Designing a nanobody against a DUF2344 protein

The target is a DUF2344 domain-containing protein from Pseudothermotoga: MFAIVRYKKYGLIRFLSAIETSNAIERNLRRSGLPLIMTEGFHQKVKVSYLDPVPTGVINLALYVRIAFKNKVEALNKLKRTSLCGLYPVKLWWTEMNMNRLVTSYEFRLIIPKSSVDISRYDEEKPLEVPEKRKYGLVKDFFHQVSFDFKGDFAVIKYLQPKDKMVHAKYLYESILNRRDGFLLIECTEAFCNERPLSEILEESSWDTEC

The starting nanobody, numbered sequentially like the target, is: DVQLVESGGGLVQAGGSLRLSCAASGFTFSNYTMYWGRQAPGKGREWVSGISPNSGETAYASSVKGRFTISRDNAKNTLYLQMNNLKPEDTALYYCVKEDSIDDEDYDHPIPIFYWGQGTQVTVSS

Modelled complex:
């Protein structure tokens, strides 16, 4: 049987590579004492699968992991006790769902000093060309539902990217930068199945949930 | 007000070493994760290294791992970066960075924010 666990990857741990992150999660699983299904072969590994990775340094609040279990147990608290600081399991759903077949886009949040941007320069109709990746279109084809908010001295820019149209966030923010002295932080905040959050679909379709 | 004052930059030959310092004030230094960032000429800002409040965890960009060492002295409110085996591509304005957060009632996790100092110039000649 399967469970999907939502991890958050933040703080200093956000700088682990995708491979280092998966190794850290596997160690968390092995140390938990949970009834895990292992892969075949001599060097057995925990049987897990992941959504698309985010770039190193991006905070991932939506790091979903699909885990094969021998049987249902109370698992989330054991995972929490053996987790690394900055790589923390926040919720678990018991489900047979394969999230990789469902997810179509990812939601992001870009944080930048308010003084570094002029949002009046944003133009969703601007041409966007990435020849080396054979991607062409308008800004709005790659960045969906772009919204701007201000929190204290910072701008918070939210957007969706289709998984088959992911391009560097610079193609969104460079046209609105007044100065290059601002720090840019990016967070992945959710995965989407068409227009619905994956977490919402998991709540509806799972036969049990742990918080 | 948060103040971050970097020092220790300069001109150095390739293969040389420098130690950067950051004097911090206006907050409880020992409670916060601290970072070094840099900006090379004509490029955007990039992350270099980070250190937890108790120095228990450190992280490095792959381009500097094994050459740079981040440290802190919480009694002196000071952040350090020891840079060894410097390369011309390390030429940049180096910044001390404080991590903070803003509560956002629409999310389960606070919005991270960062405060940057004025920077100290490091120039590595070939």
């Amino acid at each position: 049987m399967f469970a999907i666990v939502r991890y958050k990857k933040y703080g200093l741990i956000r700088f682990l590579s995708a491979i280092e992150t998966s190794n850290a999660i596997e160690r968390n699983l092995r140390r938990s004492g949970l009834p895990l299904i292992m892969t075949e072969g001599f060097h057995q590994k925990v049987k897990v699968s992941y959504l698309d990775p985010v770039p190193t340094g991006v905070i991932n609040l939506a790091l979903y992991v699909r885990i094969a279990f021998k049987n249902k147990v109370e698992a989330l608290n054991k995972l929490k006790r053996t987790s690394l600081c900055g790589l923390y399991p926040v919720k678990l759903w018991w489900t047979e769902m394969n999230m990789n077949r469902l997810v179509t886009s990812y939601e992001f949040r870009l944080i930048i000093p308010k003084s570094s941007v002029d949002i009046s320069r944003y133009d969703e109709e601007k041409p966007l060309e990435v020849p080396e990746k054979r991607k062409y279109g308008l800004v709005k084809d790659f960045f969906h539902q772009v919204s701007f908010d201000f929190k204290g001295d910072f701008a918070v820019i939210k957007y969706l990217q289709p998984k088959d149209k992911m391009v560097h966030a610079k193609y969104l923010y460079e046209s609105i930068l007044n100065r290059r002295d601002g720090f840019l932080l990016i967070e992945c905040t959710e995965a989407f199945c068409n227009e619905r959050p994956l977490s919402e679909i998991l709540e509806e379709s799972s036969w049990d949930t742990e918080c | 007000d948060v103040q971050l004052v970097e020092s220790g930059g300069g001109l150095v030959q390739a293969g040389g070493s420098l130690r950067l310092s950051c004097a911090a004030s206006g907050f409880t230094f020992s409670n916060y994760t601290m970072y070094w960032g840099r900006q090379a000429p004509g490029k955007g800002r990039e992350w270099v290294s980070g250190i937890s409040p108790n120095s228990g965890e450190t992280a490095y960009a792959s381009s500097v791992k094994g050459r740079f060492t981040i440290s802190r002295d919480n009694a002196k409110n000071t952040l350090y970066l020891q840079m060894n085996n410097l390369k011309p591509e390390d030429t940049a304005l180096y910044y001390c960075v404080k991590e903070d957060s803003i509560d956002d009632e629409d999310y389960d996790h606070p919005i991270p924010i960062f405060y940057w100092g004025q920077g100290t110039q490091v120039t590595v000649s070939s």

All structures and binding effects described here are computed predictions rather than measurements.

What happens when H109G removes a side chain from the binder's CDR3 loop? Predicted affinity falls. The histidine hydrogen-bonds to target Lys8 and rests against Leu61, whereas the mutant cannot be placed reliably. Losing those contacts, or loosening the loop with glycine, may be responsible.

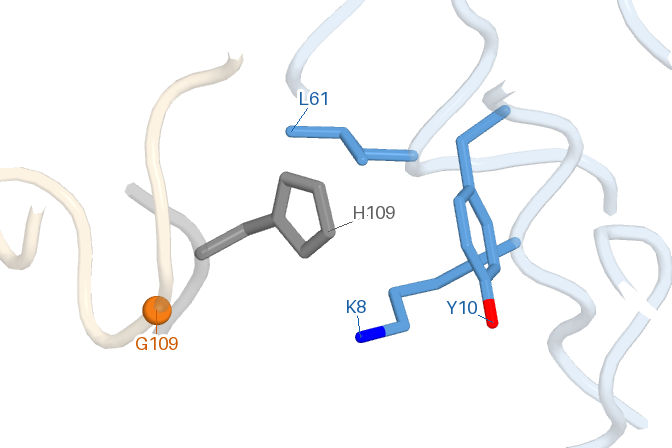
H109G near target Lys8, Tyr10 and Leu61, with the old side chain gray, the new residue orange and target residues blue. Each close-up shows one of several predicted models, with close polar atoms joined by dashes; a bond that most other predictions lack is treated as absent in the text.

How does G50W, in CDR2, compare with the starting design? It is a poorer predicted binder. The glycine only grazes target Leu12, and with tryptophan the binding arrangement becomes uncertain. There may be no room for so large a ring.

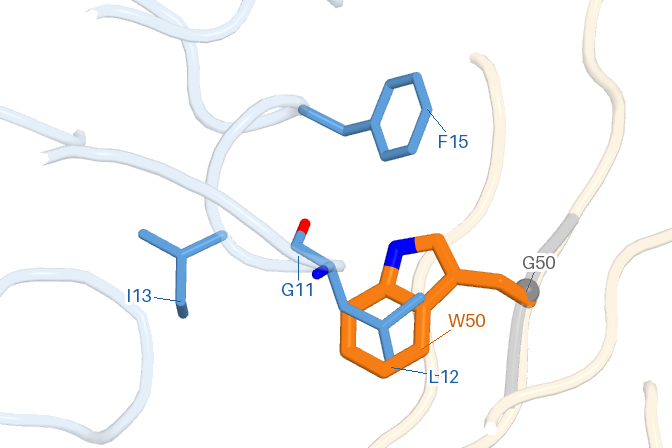
G50W laid onto the earlier pose, beside target Gly11, Leu12, Ile13 and Phe15.

What does a negative charge do in CDR3, through I111E? Predicted affinity falls. Binder Ile111 lies against the target's Arg109, Ile111 and Lys151; the mutant has no dependable pose. Despite the positive neighbours, this spot probably rewards nonpolar contact, which the stems of arginine and lysine can also offer.

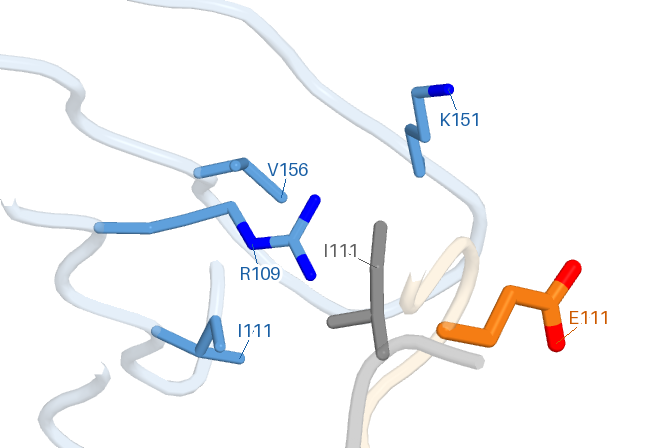
I111E with target Arg109, Ile111, Lys151 and Val156.

And if E99Y exchanges a CDR3 charge for a ring? The mutant is a poorer predicted binder. Binder Glu99 forms a salt bridge with target Arg14, which tyrosine cannot reproduce. That is a plausible cause, though the mutant's placement is unresolved.

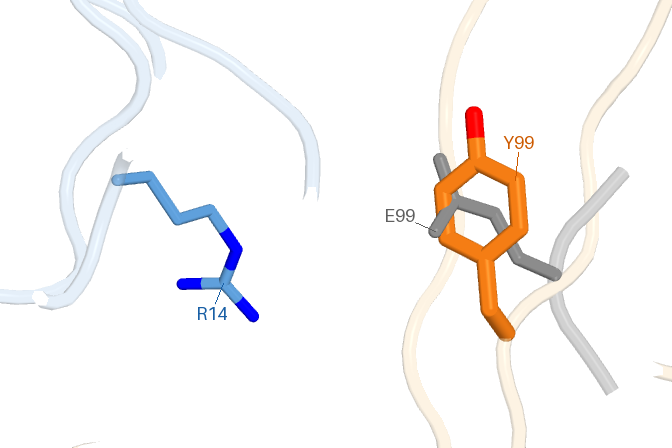
E99Y beside target Arg14.

What follows from the CDR3 pair I102K/F114I? Predicted affinity is about unchanged, and the starting design stays. Binder Ile102 touches target Lys151, while the lysine replacing it finds no steady partner. Isoleucine at 114 keeps phenylalanine's contacts with target Phe183 and Leu185. The pose shifts, breaking the salt bridge from binder Asp104 to target Lys151 and parting binder Pro112 from target Ile59. The contacts do not explain why these losses are tolerated.

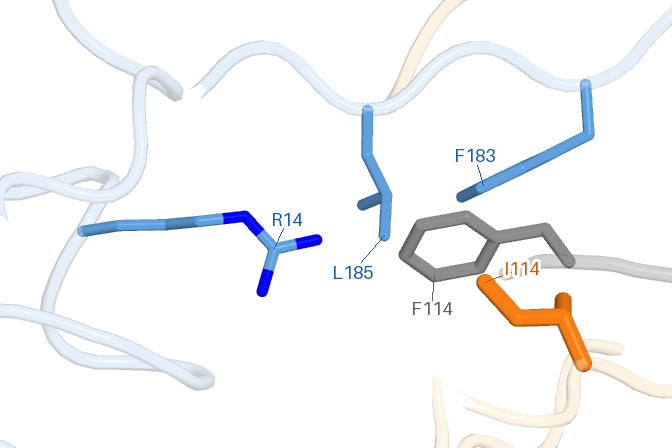
F114I with target Arg14, Phe183 and Leu185.

Suppose Y107F/F114W changes two CDR3 rings: which way does it go? Predicted affinity rises, making this the best design so far. Binder Tyr107 touches target Arg109 and hydrogen-bonds to Lys158; phenylalanine gives up that bond and spreads across target Arg109, Ile111, Lys151 and Val156. Tryptophan at 114 keeps target Phe183 but leaves Leu185. Elsewhere, binder His109 gains a hydrogen bond to target Glu187, while binder Asp104 loses its bridge to target Lys151. Broader nonpolar packing may help, but the substitutions are not separated here.

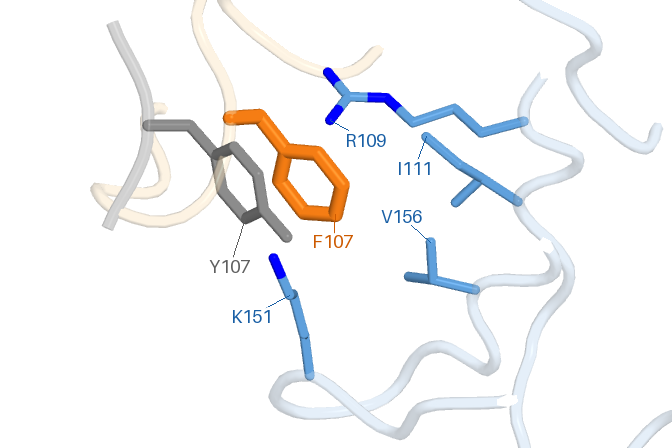
Y107F, with the old binder laid onto the new pose, among target Arg109, Ile111, Lys151 and Val156.

With that pair carried forward, what does F107D/W114Y do? Predicted affinity falls steeply. The old rings cover the patch around target Ile111 and Val156, along with Phe183, and no reliable pose emerges once they are replaced. Aspartate seems ill suited to a nonpolar patch, although the tyrosine may share the blame.

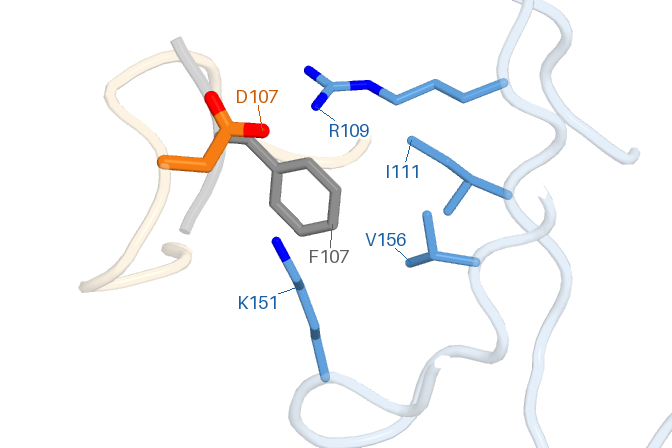
F107D laid onto the earlier pose, near target Arg109, Ile111, Lys151 and Val156.

What about E57T, over in CDR2? This is a better predicted binder, and the substitution is kept. Glutamate only brushes target Leu12, Ile13 and Leu84, whereas threonine settles against Leu12. An uncharged side chain with a methyl group probably suits these hydrophobic neighbours better.

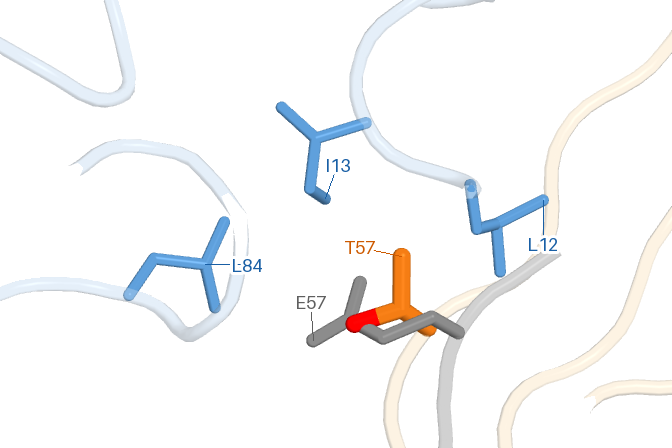
E57T with target Leu12, Ile13 and Leu84.

Does it matter if F107Y restores the hydroxyl? Yes: predicted affinity falls, so phenylalanine stays. Both rings touch target Ile111 and Lys151, but tyrosine trades Val156 for Arg109. This isolated substitution suggests that the patch prefers a wholly nonpolar ring.

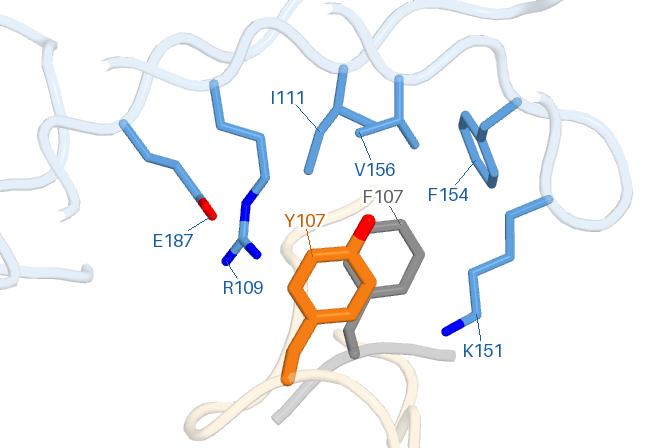
F107Y among target Arg109, Ile111, Lys151, Phe154, Val156 and Glu187.

How does T57I/H109Y fare? Predicted affinity rises, and both substitutions join the best design so far. Isoleucine extends threonine's contact from target Leu12 to Ile13 as well. Tyrosine keeps histidine's hydrogen bond to target Glu187 and also lies against Tyr10, Ile59, Leu61 and Glu187 itself. Binder Ala59 and Pro110 pick up target Phe15 and Tyr10 respectively, while binder Asp106 and Phe107 leave target Lys151. Fuller packing at either substituted site could account for the gain.

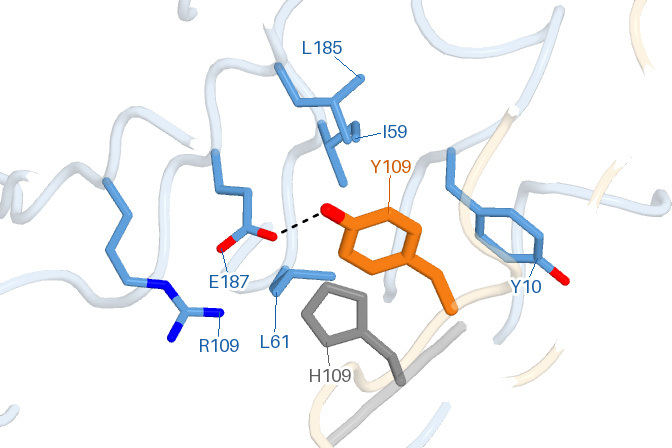
H109Y with target Tyr10, Ile59, Leu61, Arg109, Leu185 and Glu187.

What comes of Y35L/Y109K, spanning CDR1 and CDR3? It gives a poorer predicted binder and is dropped. Binder Tyr35 touches target Leu12 and Phe15, while leucine meets Phe183 instead. Lysine at 109 retains target Leu61 and forms a salt bridge with Glu187, but loses Tyr10 and Ile59 and approaches the target's positive Arg109. Repulsion and lost packing may outweigh the bridge, though leucine's share is unknown.

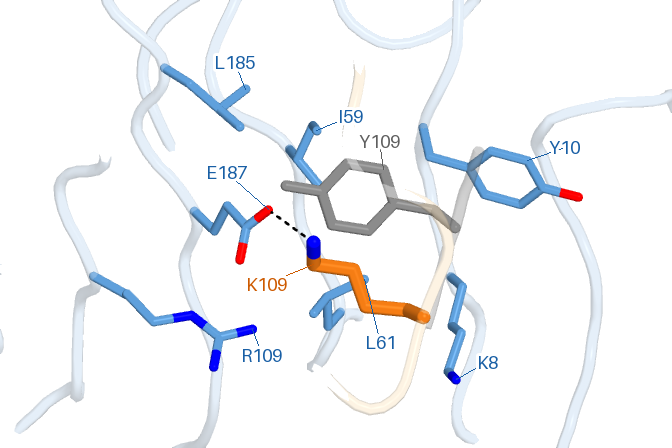
Y109K amid target residues including Tyr10, Ile59, Leu61, Arg109 and Glu187.

What if I57Y puts a ring into CDR2? Predicted affinity falls, and isoleucine remains. Contact moves from target Leu12 and Ile13 to Ile13 and Leu84. Leu12 may be the important partner, since threonine and isoleucine sit firmly against it while glutamate and tyrosine do not.

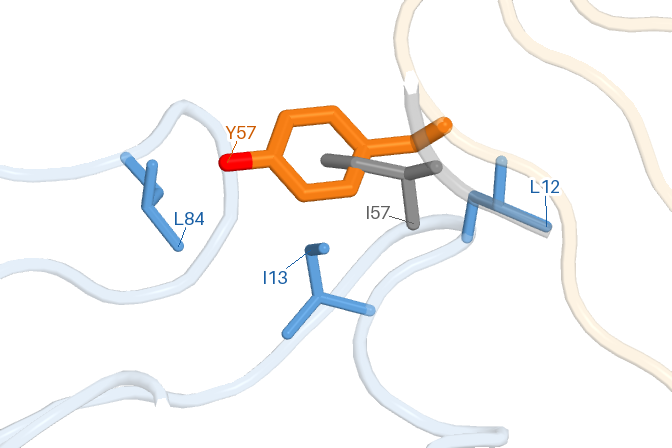
I57Y beside target Leu12, Ile13 and Leu84.

What does Y35I do on its own? It makes a better predicted binder, now the best design so far. Like leucine earlier, isoleucine exchanges target Leu12 and Phe15 for Phe183. The binder's framework Gln39 also gains a hydrogen bond to the backbone of target Arg180. A smaller hydrophobic side chain may let this target loop seat more comfortably.

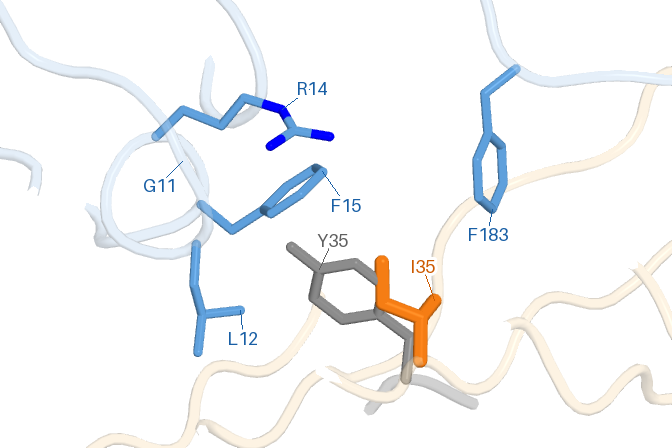
Y35I with target Gly11, Leu12, Arg14, Phe15 and Phe183.

Where does A59V/P112M, enlarging side chains in CDR2 and CDR3, lead? Predicted affinity falls sharply, and neither is kept. Valine adds target Leu12 to alanine's contact with Phe15; methionine reaches target Ile59 in place of proline's partner, Leu185. The pose shifts. Binder Asp104 gains salt bridges to target Arg109 and Lys151, but binder Ile35, Phe107 and Asp108 lose target Phe183, Ile111 and Lys8 respectively. Extra bulk or the loss of proline's rigidity may unsettle the interface.

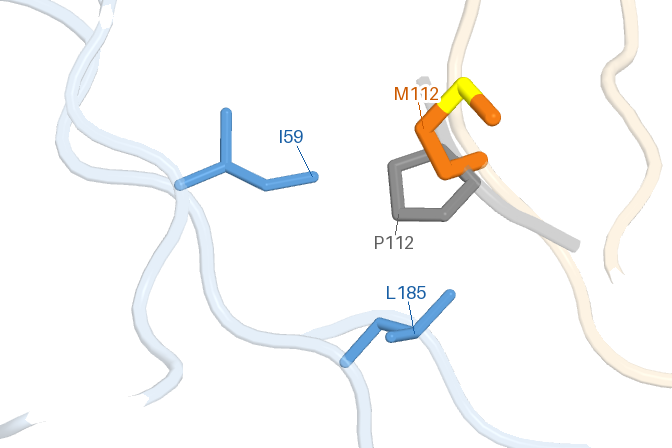
P112M, with the old binder laid onto the new pose, near target Ile59 and Leu185.

What happens when Y109H/W114F brings back two starting residues? The result is a poorer predicted binder. Histidine hydrogen-bonds to target Arg109 and Glu187 and touches Leu61, but lacks tyrosine's contact with Tyr10 and Ile59. Phenylalanine keeps target Phe183 and loses Leu185, which tryptophan reaches in this design. Reduced packing by either smaller ring is a likely cause.

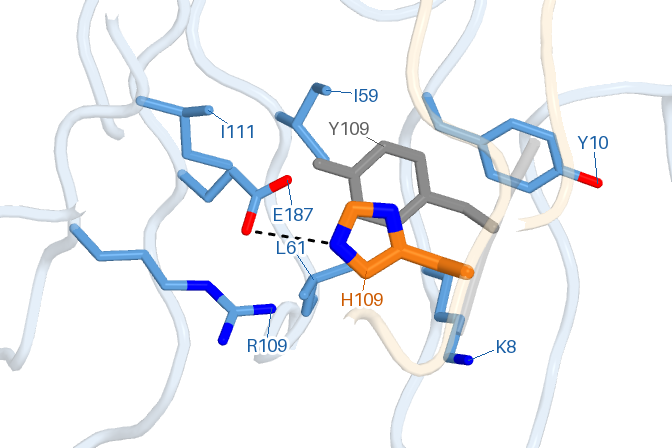
Y109H amid target residues including Tyr10, Ile59, Leu61, Arg109 and Glu187.

The best design overall carries Y35I/E57I/Y107F/H109Y/F114W. It is a far better predicted binder than the start, with a confidently modelled interface: DVQLVESGGGLVQAGGSLRLSCAASGFTFSNYTMIWGRQAPGKGREWVSGISPNSGITAYASSVKGRFTISRDNAKNTLYLQMNNLKPEDTALYYCVKEDSIDDEDFDYPIPIWYWGQGTQVTVSS

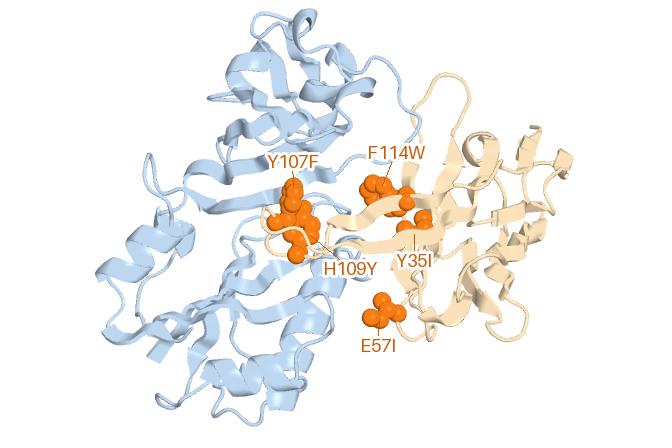
The final complex, with the target pale blue, the binder pale orange and side chains that differ from the start as orange spheres.

So what does this target want from a binder? The predictions favor well-fitted hydrophobic side chains. In CDR3 they favor phenylalanine at 107 against target Ile111, and tyrosine at 109 to cover target Tyr10, Ile59 and Leu61 while hydrogen-bonding to Glu187. Binder Ile57 suits target Leu12 and Ile13, and binder Ile35 and Trp114 join the framework's Trp47 and Trp116 around target Phe183. The support for binder Tyr109 and Trp114 comes only from paired substitutions.

The predictions also favor keeping binder Glu99 opposite target Arg14, Ile111 and Pro112 of the binder against target Leu185, and glycine at binder position 50. They argue against bulky rings at binder positions 50 and 57, glycine at 109, and trading the packing at 107, 109 or 111 for a charge, even when an opposite charge lies nearby.